Substitutions in a nanobody designed against a thioesterase domain-containing protein

The target was a thioesterase domain-containing protein from the TACK group.

Target sequence: MHFSRYSIWIDRAIQDLFRKIGLEFLSDGSLRRVEGGEVIAFAIGEYWTRIDRSSKLGDQLEVTVHPHEVRTRVVVFEGSVVDVADNATVAHGRITMIHIDPATGRSKEMPNWLVELLSR

Starting nanobody, numbered sequentially along the chain: QVQLQESGGGLVQAGDSLRLSCTTSGSDDFLSATGWFRQAPGEEREFGASINRYGETDYADSVKGRFTISRDNAKNTVYLQMNSLKAEDTAVYYCAAGYIPGTVDAEDYDYWGQGTQVTVSS

Structure prediction before any mutation:
Amino acid sequence: MHFSRYSIWIDRAIQDLFRKIGLEFLSDGSLRRVEGGEVIAFAIGEYWTRIDRSSKLGDQLEVTVHPHEVRTRVVVFEGSVVDVADNATVAHGRITMIHIDPATGRSKEMPNWLVELLSR
Amino acid sequence: QVQLQESGGGLVQAGDSLRLSCTTSGSDDFLSATGWFRQAPGEEREFGASINRYGETDYADSVKGRFTISRDNAKNTVYLQMNSLKAEDTAVYYCAAGYIPGTVDAEDYDYWGQGTQVTVSS
């Protein structure tokens, strides 16, 4: 199994987390509440993935993510890929996402409602 | 919870050296950078130096060549070696740490110490 797949799966799980808390992706990859409102943009800061053991096609894997740290300008997501058969960790990763002003690319504070949703 | 504690401040003469320490407790392996900022009376807090988790450093022009930032990972401690001190270096020095790599902007740091006074007399 190509190790970059675990990072892709964790990224998709983060996207699913955003949809679950009521955001939608715009065509440029930015976010907005489904009710409408301000545009939310992130840049990727640091990330890493640790592969703890190999897996095969056909293995049943569960991908979970959660916000590990939610600060005023950044959220750090932690993700895990677990083999359902024995609950062993296959891969683990963290991704720092920096809230940015899309016009300037500079960091800025997340709105309070987003911090609250990510902190649940 | 991540907490930062500065030490090593004091009163010294112009031309002297001083070493500040910043010890991190409640460590988070994912912290990207540690930096030193300083604030003189009546002035805004200004960037001094930073070091990232890979050992890459950055310095404000005003201290470049005189100050050296370093890290001892075994002690969870970041040091600021200050040489050839000048009266202009008098300030409260703050240690800061955060998840955004390589920034000079104080607003990008997530955790702050209480500060340590450095006073350089003529």

All structures and effects on binding described here were computed, not measured.

1. Y99H, in CDR3 of the binder, sharply decreased predicted affinity relative to the starting design. The tyrosine had rested against target E69, R71, V74 and V76, whereas the histidine mutant could not be placed on the target with confidence. A smaller, more polar ring probably covered the two valines less well. The starting sequence remained the working design.

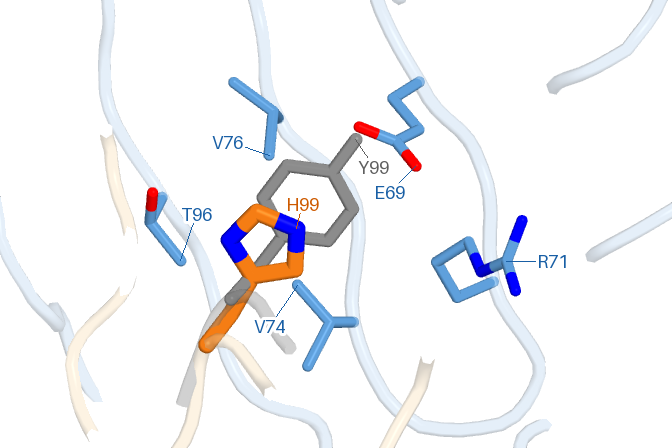
Y99H beside target E69, R71, V74 and V76, with the old side chain in gray, the new one in orange and target residues in blue. These views use one predicted model apiece and draw its polar contacts as dashes; the description keeps to bonds found in a majority of the models.

2. With F30G in CDR1, predicted affinity was much lower. The phenylalanine had lain across target strand residues E46, Y47, W48, V76, R94 and T96, and no reliable complex was modelled without it. Glycine presumably left this surface uncovered and may also have loosened the loop. F30 was retained.

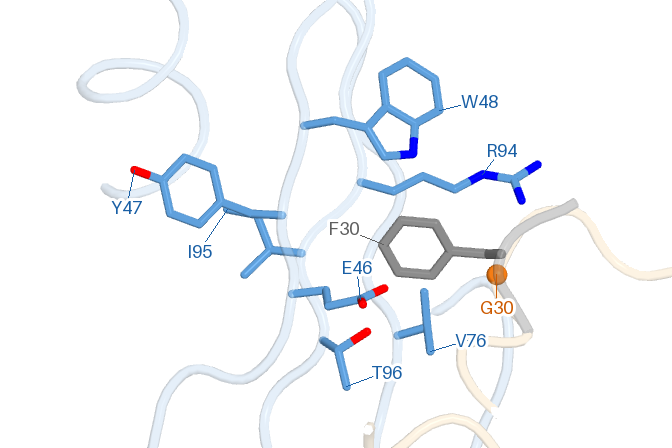
F30G overlaid on the earlier pose, near target E46, W48, V76 and R94.

3. F30M greatly increased predicted affinity. Methionine kept the contacts with target E46, W48, V76 and R94, gave up Y47 and T96, and reached I95. Elsewhere, binder D29 gained a salt bridge to target R94, and binder Y111 a hydrogen bond to target E69. A flexible hydrophobic chain may have fitted this site better than a rigid ring, letting nearby residues settle. This mutant became the working design.

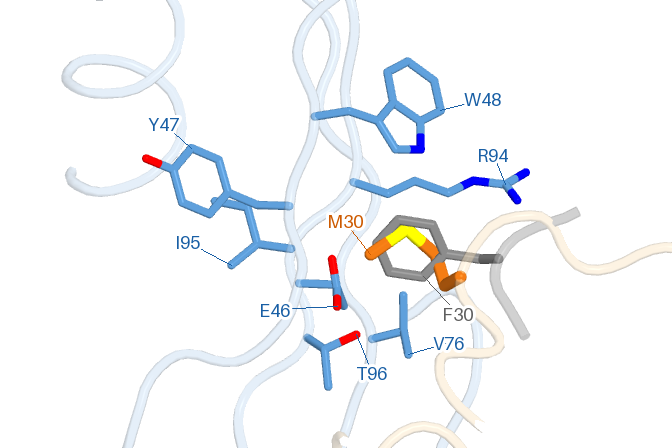
F30M among target E46, Y47, W48, V76, R94, I95 and T96.

4. The D28T/D29L/E107K mutant had much lower predicted affinity and was not kept. Binder D28 had sat near the like-charged target E69, binder D29 had touched target W48 and paired with R94, and binder E107 had held target R73 through a salt bridge and a backbone hydrogen bond. No dependable pose emerged afterwards. Losing the salt bridges and placing lysine near arginine could have outweighed any relief of repulsion, but the individual effects were not separated.

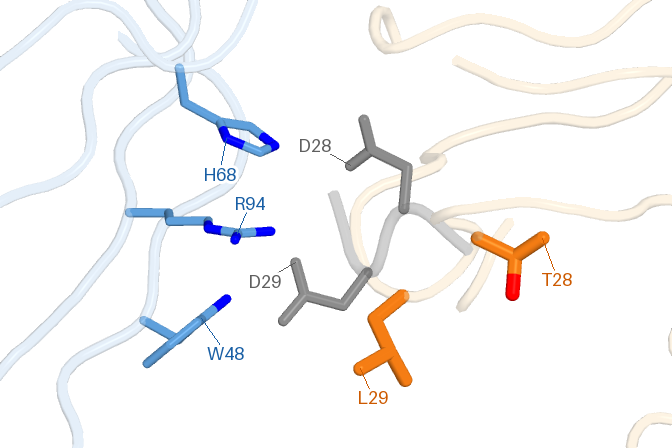
D28T and D29L superimposed on the earlier pose, with target W48, H68 and R94.

5. Predicted affinity decreased steeply with T103Y in CDR3. Neither threonine nor tyrosine made a persistent contact with the target, but binder D108 lost its salt bridge to target R73. The bulky ring may have acted indirectly by changing the shape of the loop. The working design kept T103.

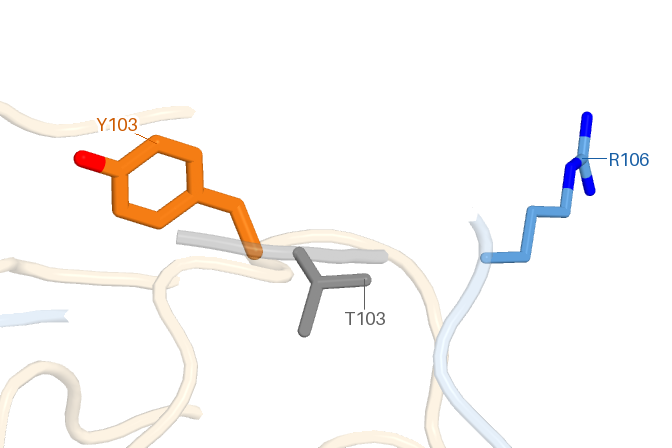
T103Y shown with target R106.

6. E107G, also in CDR3, increased predicted affinity and was carried forward. Glycine preserved the backbone hydrogen bond to target R73, although the glutamate's salt bridge to that arginine disappeared, as did the hydrogen bond between binder Y111 and target E69. These losses did not explain the gain. One possibility is that glycine allowed a more comfortable backbone conformation in an already acidic loop.

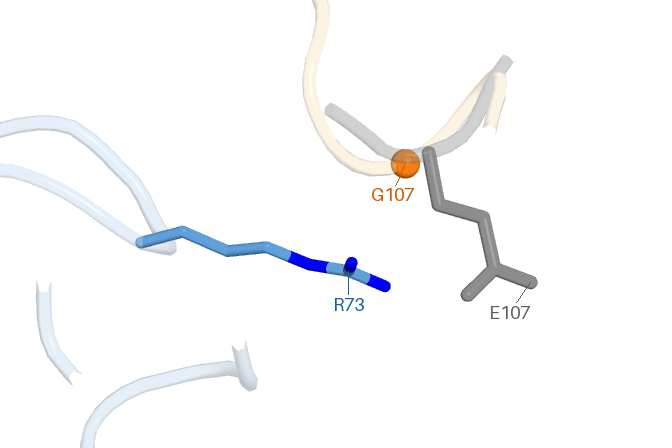
E107G next to target R73.

7. For D29E/S32Q/D58N, predicted affinity was far lower, and the working design was unchanged. Binder D29 had contacted target W48 and R94, and binder S32 had hydrogen-bonded to target E46, while D58 in CDR2 had no stable partner on the target. The mutant's binding mode was uncertain. Lengthening residue 29 might have misaligned its salt bridge despite conserving the charge, though this mutant alone could not identify the cause.

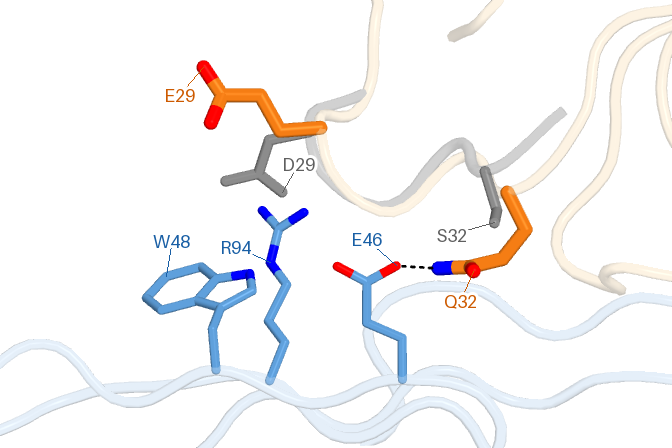
D29E and S32Q with target E46, W48 and R94.

8. S32Q alone left predicted affinity about the same and was not adopted. Glutamine maintained the hydrogen bond to target E46 and also lay against that residue. However, binder R53 and Y54 lost their packing against target E46, and binder M30 lost contact with target V76, so gains and losses may have cancelled. By itself, S32Q did not account for the preceding mutant's decrease.

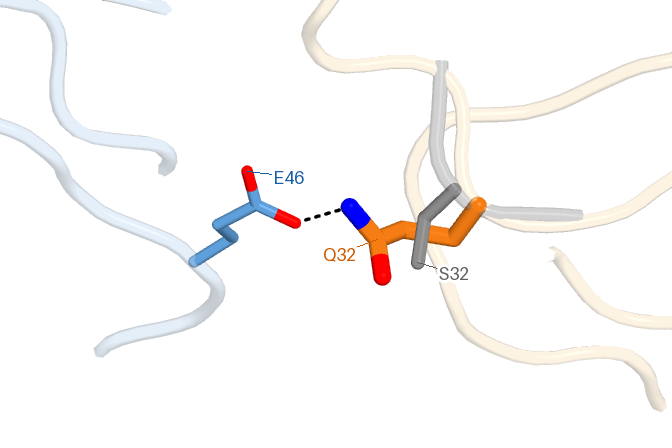
S32Q beside target E46.

9. S32H/D105K/D110S produced a large decrease in predicted affinity and was set aside. In the working design, binder S32 bonded to target E46, binder D105 formed a salt bridge with target R73, and binder D110 met target R71 through packing and a backbone hydrogen bond. The mutant had no well-defined position on the target. Removing two acids and adding a lysine plausibly made CDR3 less suited to these arginines, although the histidine may also have contributed.

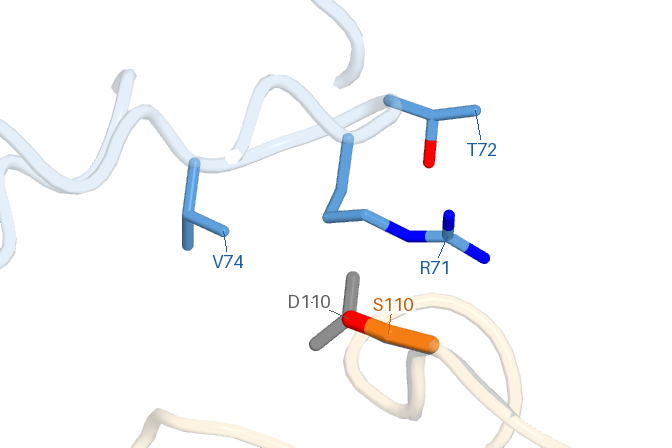
D110S overlaid on the earlier pose, with target R71, T72 and V74.

10. Predicted affinity was much lower for S32R/Y99F/D105E, which was not retained. The original residues had engaged target E46, the patch around target V74 and V76, and target R73, respectively. The substitutions offered a complementary charge, a conserved ring and a conserved acid, yet no trustworthy complex resulted. Extra length at binder position 32 or 105, or the missing hydroxyl at 99, could each have been responsible.

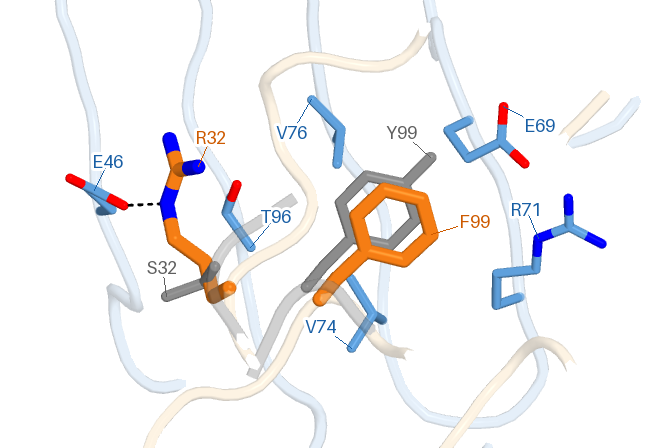
S32R and Y99F with target E46, E69, R71, V74 and V76.

11. N52D, in CDR2, strongly decreased predicted affinity. The asparagine had made no lasting target contact, and the mutant could not be positioned reliably, so the contacts offered no explanation. A new negative charge beside binder R53 might have disturbed its pairing with target E46. N52 stayed in the working design.

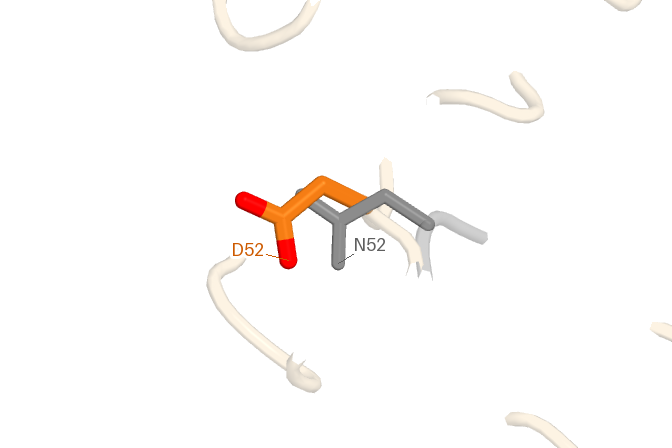
N52D, with no target residue near enough to be drawn.

12. With D29V, predicted affinity was lower, and the aspartate was kept. Valine still lay against target W48 but could not form the salt bridge to target R94, and binder M30 lost contact with target V76. Binder Y111 regained its hydrogen bond to target E69, and binder D28 no longer sat near that acid, but these changes apparently did not compensate. The result suggested that charge mattered at position 29 in addition to packing.

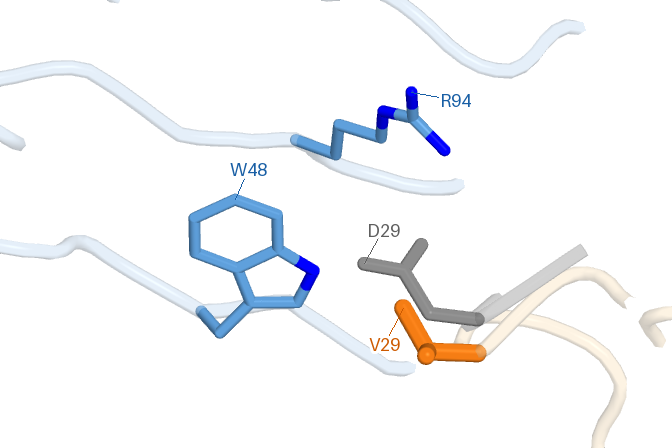
D29V near target W48 and R94.

13. The D110W mutant showed a large decrease in predicted affinity and was discarded. The aspartate had fitted against target R71 while its backbone hydrogen-bonded to the same residue. With tryptophan, no convincing arrangement of the two proteins was found. The large, uncharged ring probably crowded this site and removed an attraction to the nearby arginines.

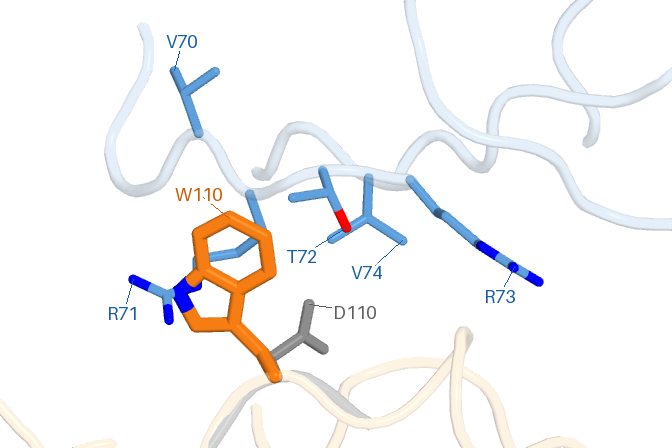
D110W superimposed on the earlier pose, alongside target V70 to V74.

14. D108S made predicted affinity far lower. Binder D108 had formed a salt bridge with target R73 and a hydrogen bond with target S107, and the serine mutant lacked a reliable pose. Being shorter and neutral, serine was probably unable to link these target loop residues. This agreed with T103Y, in which loss of the same salt bridge accompanied a large decrease. D108 was retained.

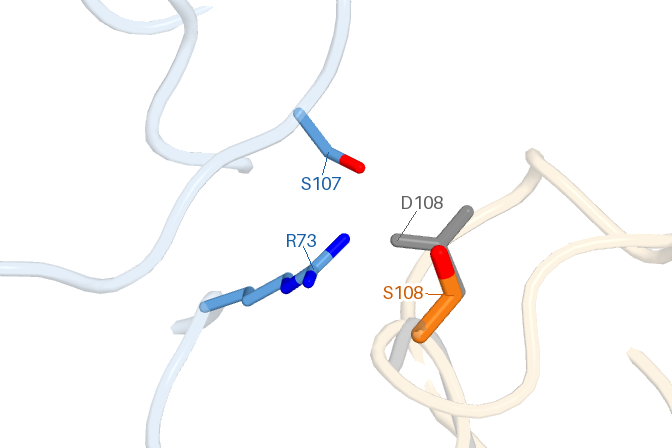
D108S overlaid on the earlier pose, with target R73 and S107.

15. Predicted affinity decreased greatly with I100V. The isoleucine had nestled against target V74 and I98, whereas the valine mutant's placement was unresolved. Valine is only one methylene group smaller, which suggested that this hydrophobic patch needed the full reach of isoleucine. The working design kept I100.

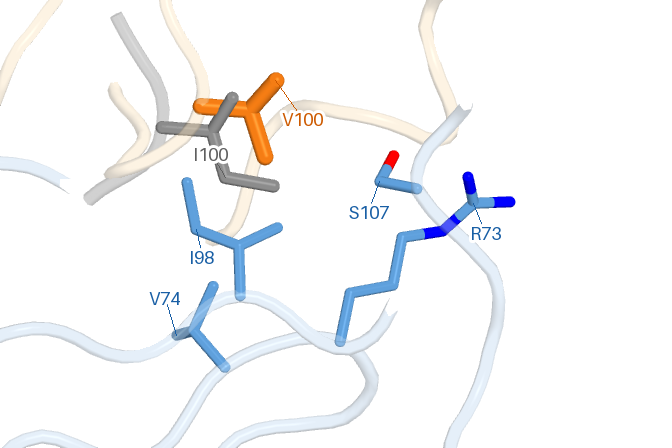
I100V among target R73, V74, I98 and S107.

16. S32Q/A33T/R53K had higher predicted affinity and became the working design. Binder Q32 kept the hydrogen bond to target E46 and added packing against it. Binder K53 preserved the salt bridge to that glutamate without the arginine's packing, and binder Y54 also lost its contact there. Position 33 had no consistent target contact before or after. Because S32Q alone had been neutral, the gain presumably involved A33T, R53K or an interplay among the three, with the slimmer lysine perhaps leaving room for glutamine.

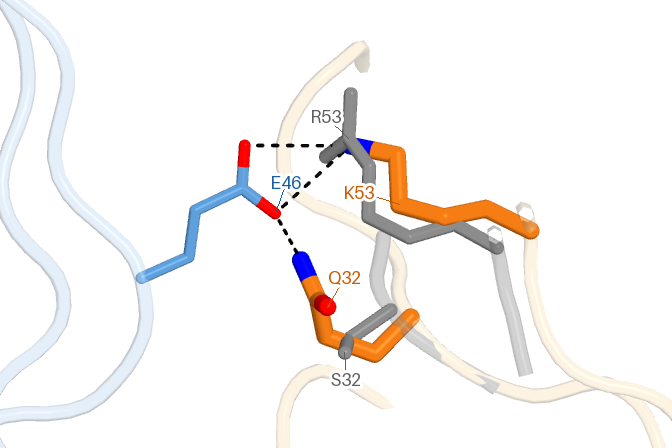
S32Q and R53K around target E46.

17. D110S on its own decreased predicted affinity and was not carried forward. Serine retained both the backbone hydrogen bond and the packing with target R71, so the direct contacts did not account for the difference. The aspartate may have supplied a longer-range attraction to this basic loop, which would also fit the result for D110W.

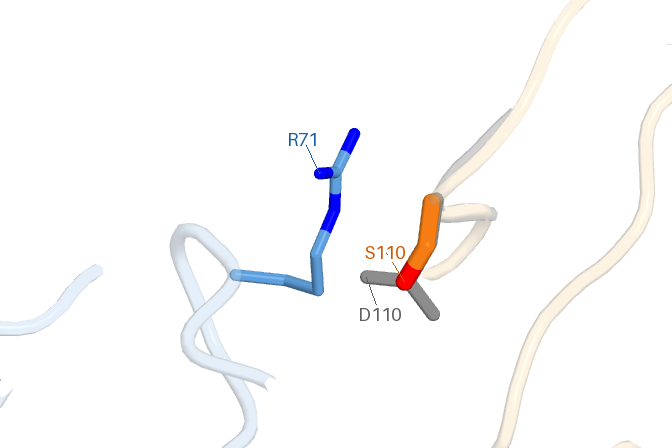
D110S beside target R71.

18. With the reversion G107E, predicted affinity was lower, and glycine was kept. Glutamate restored the salt bridge to target R73, and the backbone hydrogen bond persisted. Glycine was thus preferred in two sequence backgrounds, suggesting that the extra salt bridge did not repay some cost in loop conformation or crowding of negative charges.

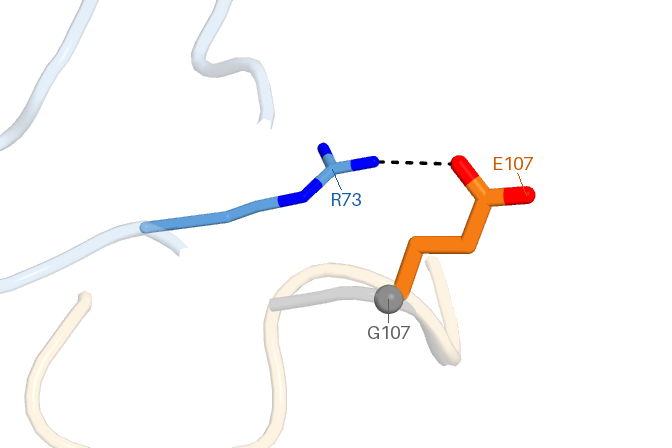
G107E next to target R73.

The best design overall carried F30M/S32Q/A33T/R53K/E107G, accumulated from mutants 3, 6 and 16. Its predicted affinity was much higher than that of the starting nanobody, and its interface was modelled with confidence.

Final sequence: QVQLQESGGGLVQAGDSLRLSCTTSGSDDMLQTTGWFRQAPGEEREFGASINKYGETDYADSVKGRFTISRDNAKNTVYLQMNSLKAEDTAVYYCAAGYIPGTVDAGDYDYWGQGTQVTVSS

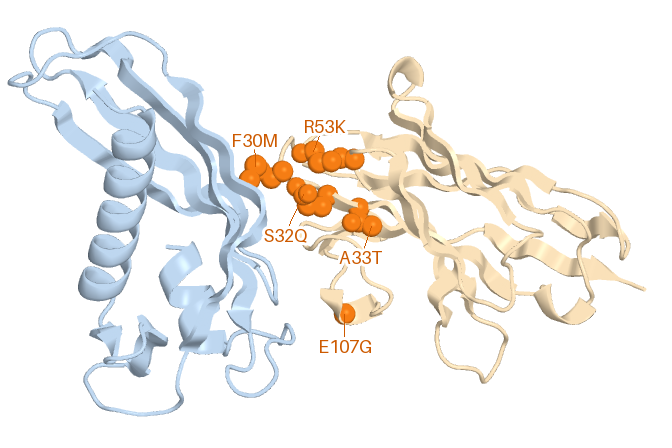
The whole final complex, with the target in pale blue, the binder in pale orange and side chains that differ from the start as orange spheres.

On the target's strands, the predictions favored closely fitted hydrophobic side chains. Methionine was preferred to phenylalanine or glycine at binder position 30, against target W48, V76 and I95. Binder Y99 covered target V74 and V76, and binder I100 reached target V74 and I98. Around these contacts, the predictions favored aspartate at binder position 29 for target R94, and the combination of binder Q32, T33 and K53, whose glutamine and lysine engaged target E46.

Opposite the target loop bearing R71 and R73, the predictions favored an acidic CDR3, with aspartate at 108 and 110. Binder D105 also paired with target R73, although it was never changed alone. Position 107 was the exception, bonding through its backbone and doing best as glycine. The predictions argued against smaller residues at 99 and 100, removal of the side chain at 30, loss of the acids at 29, 108 and 110, and bulk at 110. They also disfavored tyrosine at 103 and aspartate at 52, even though the original residues there made no steady contact with the target.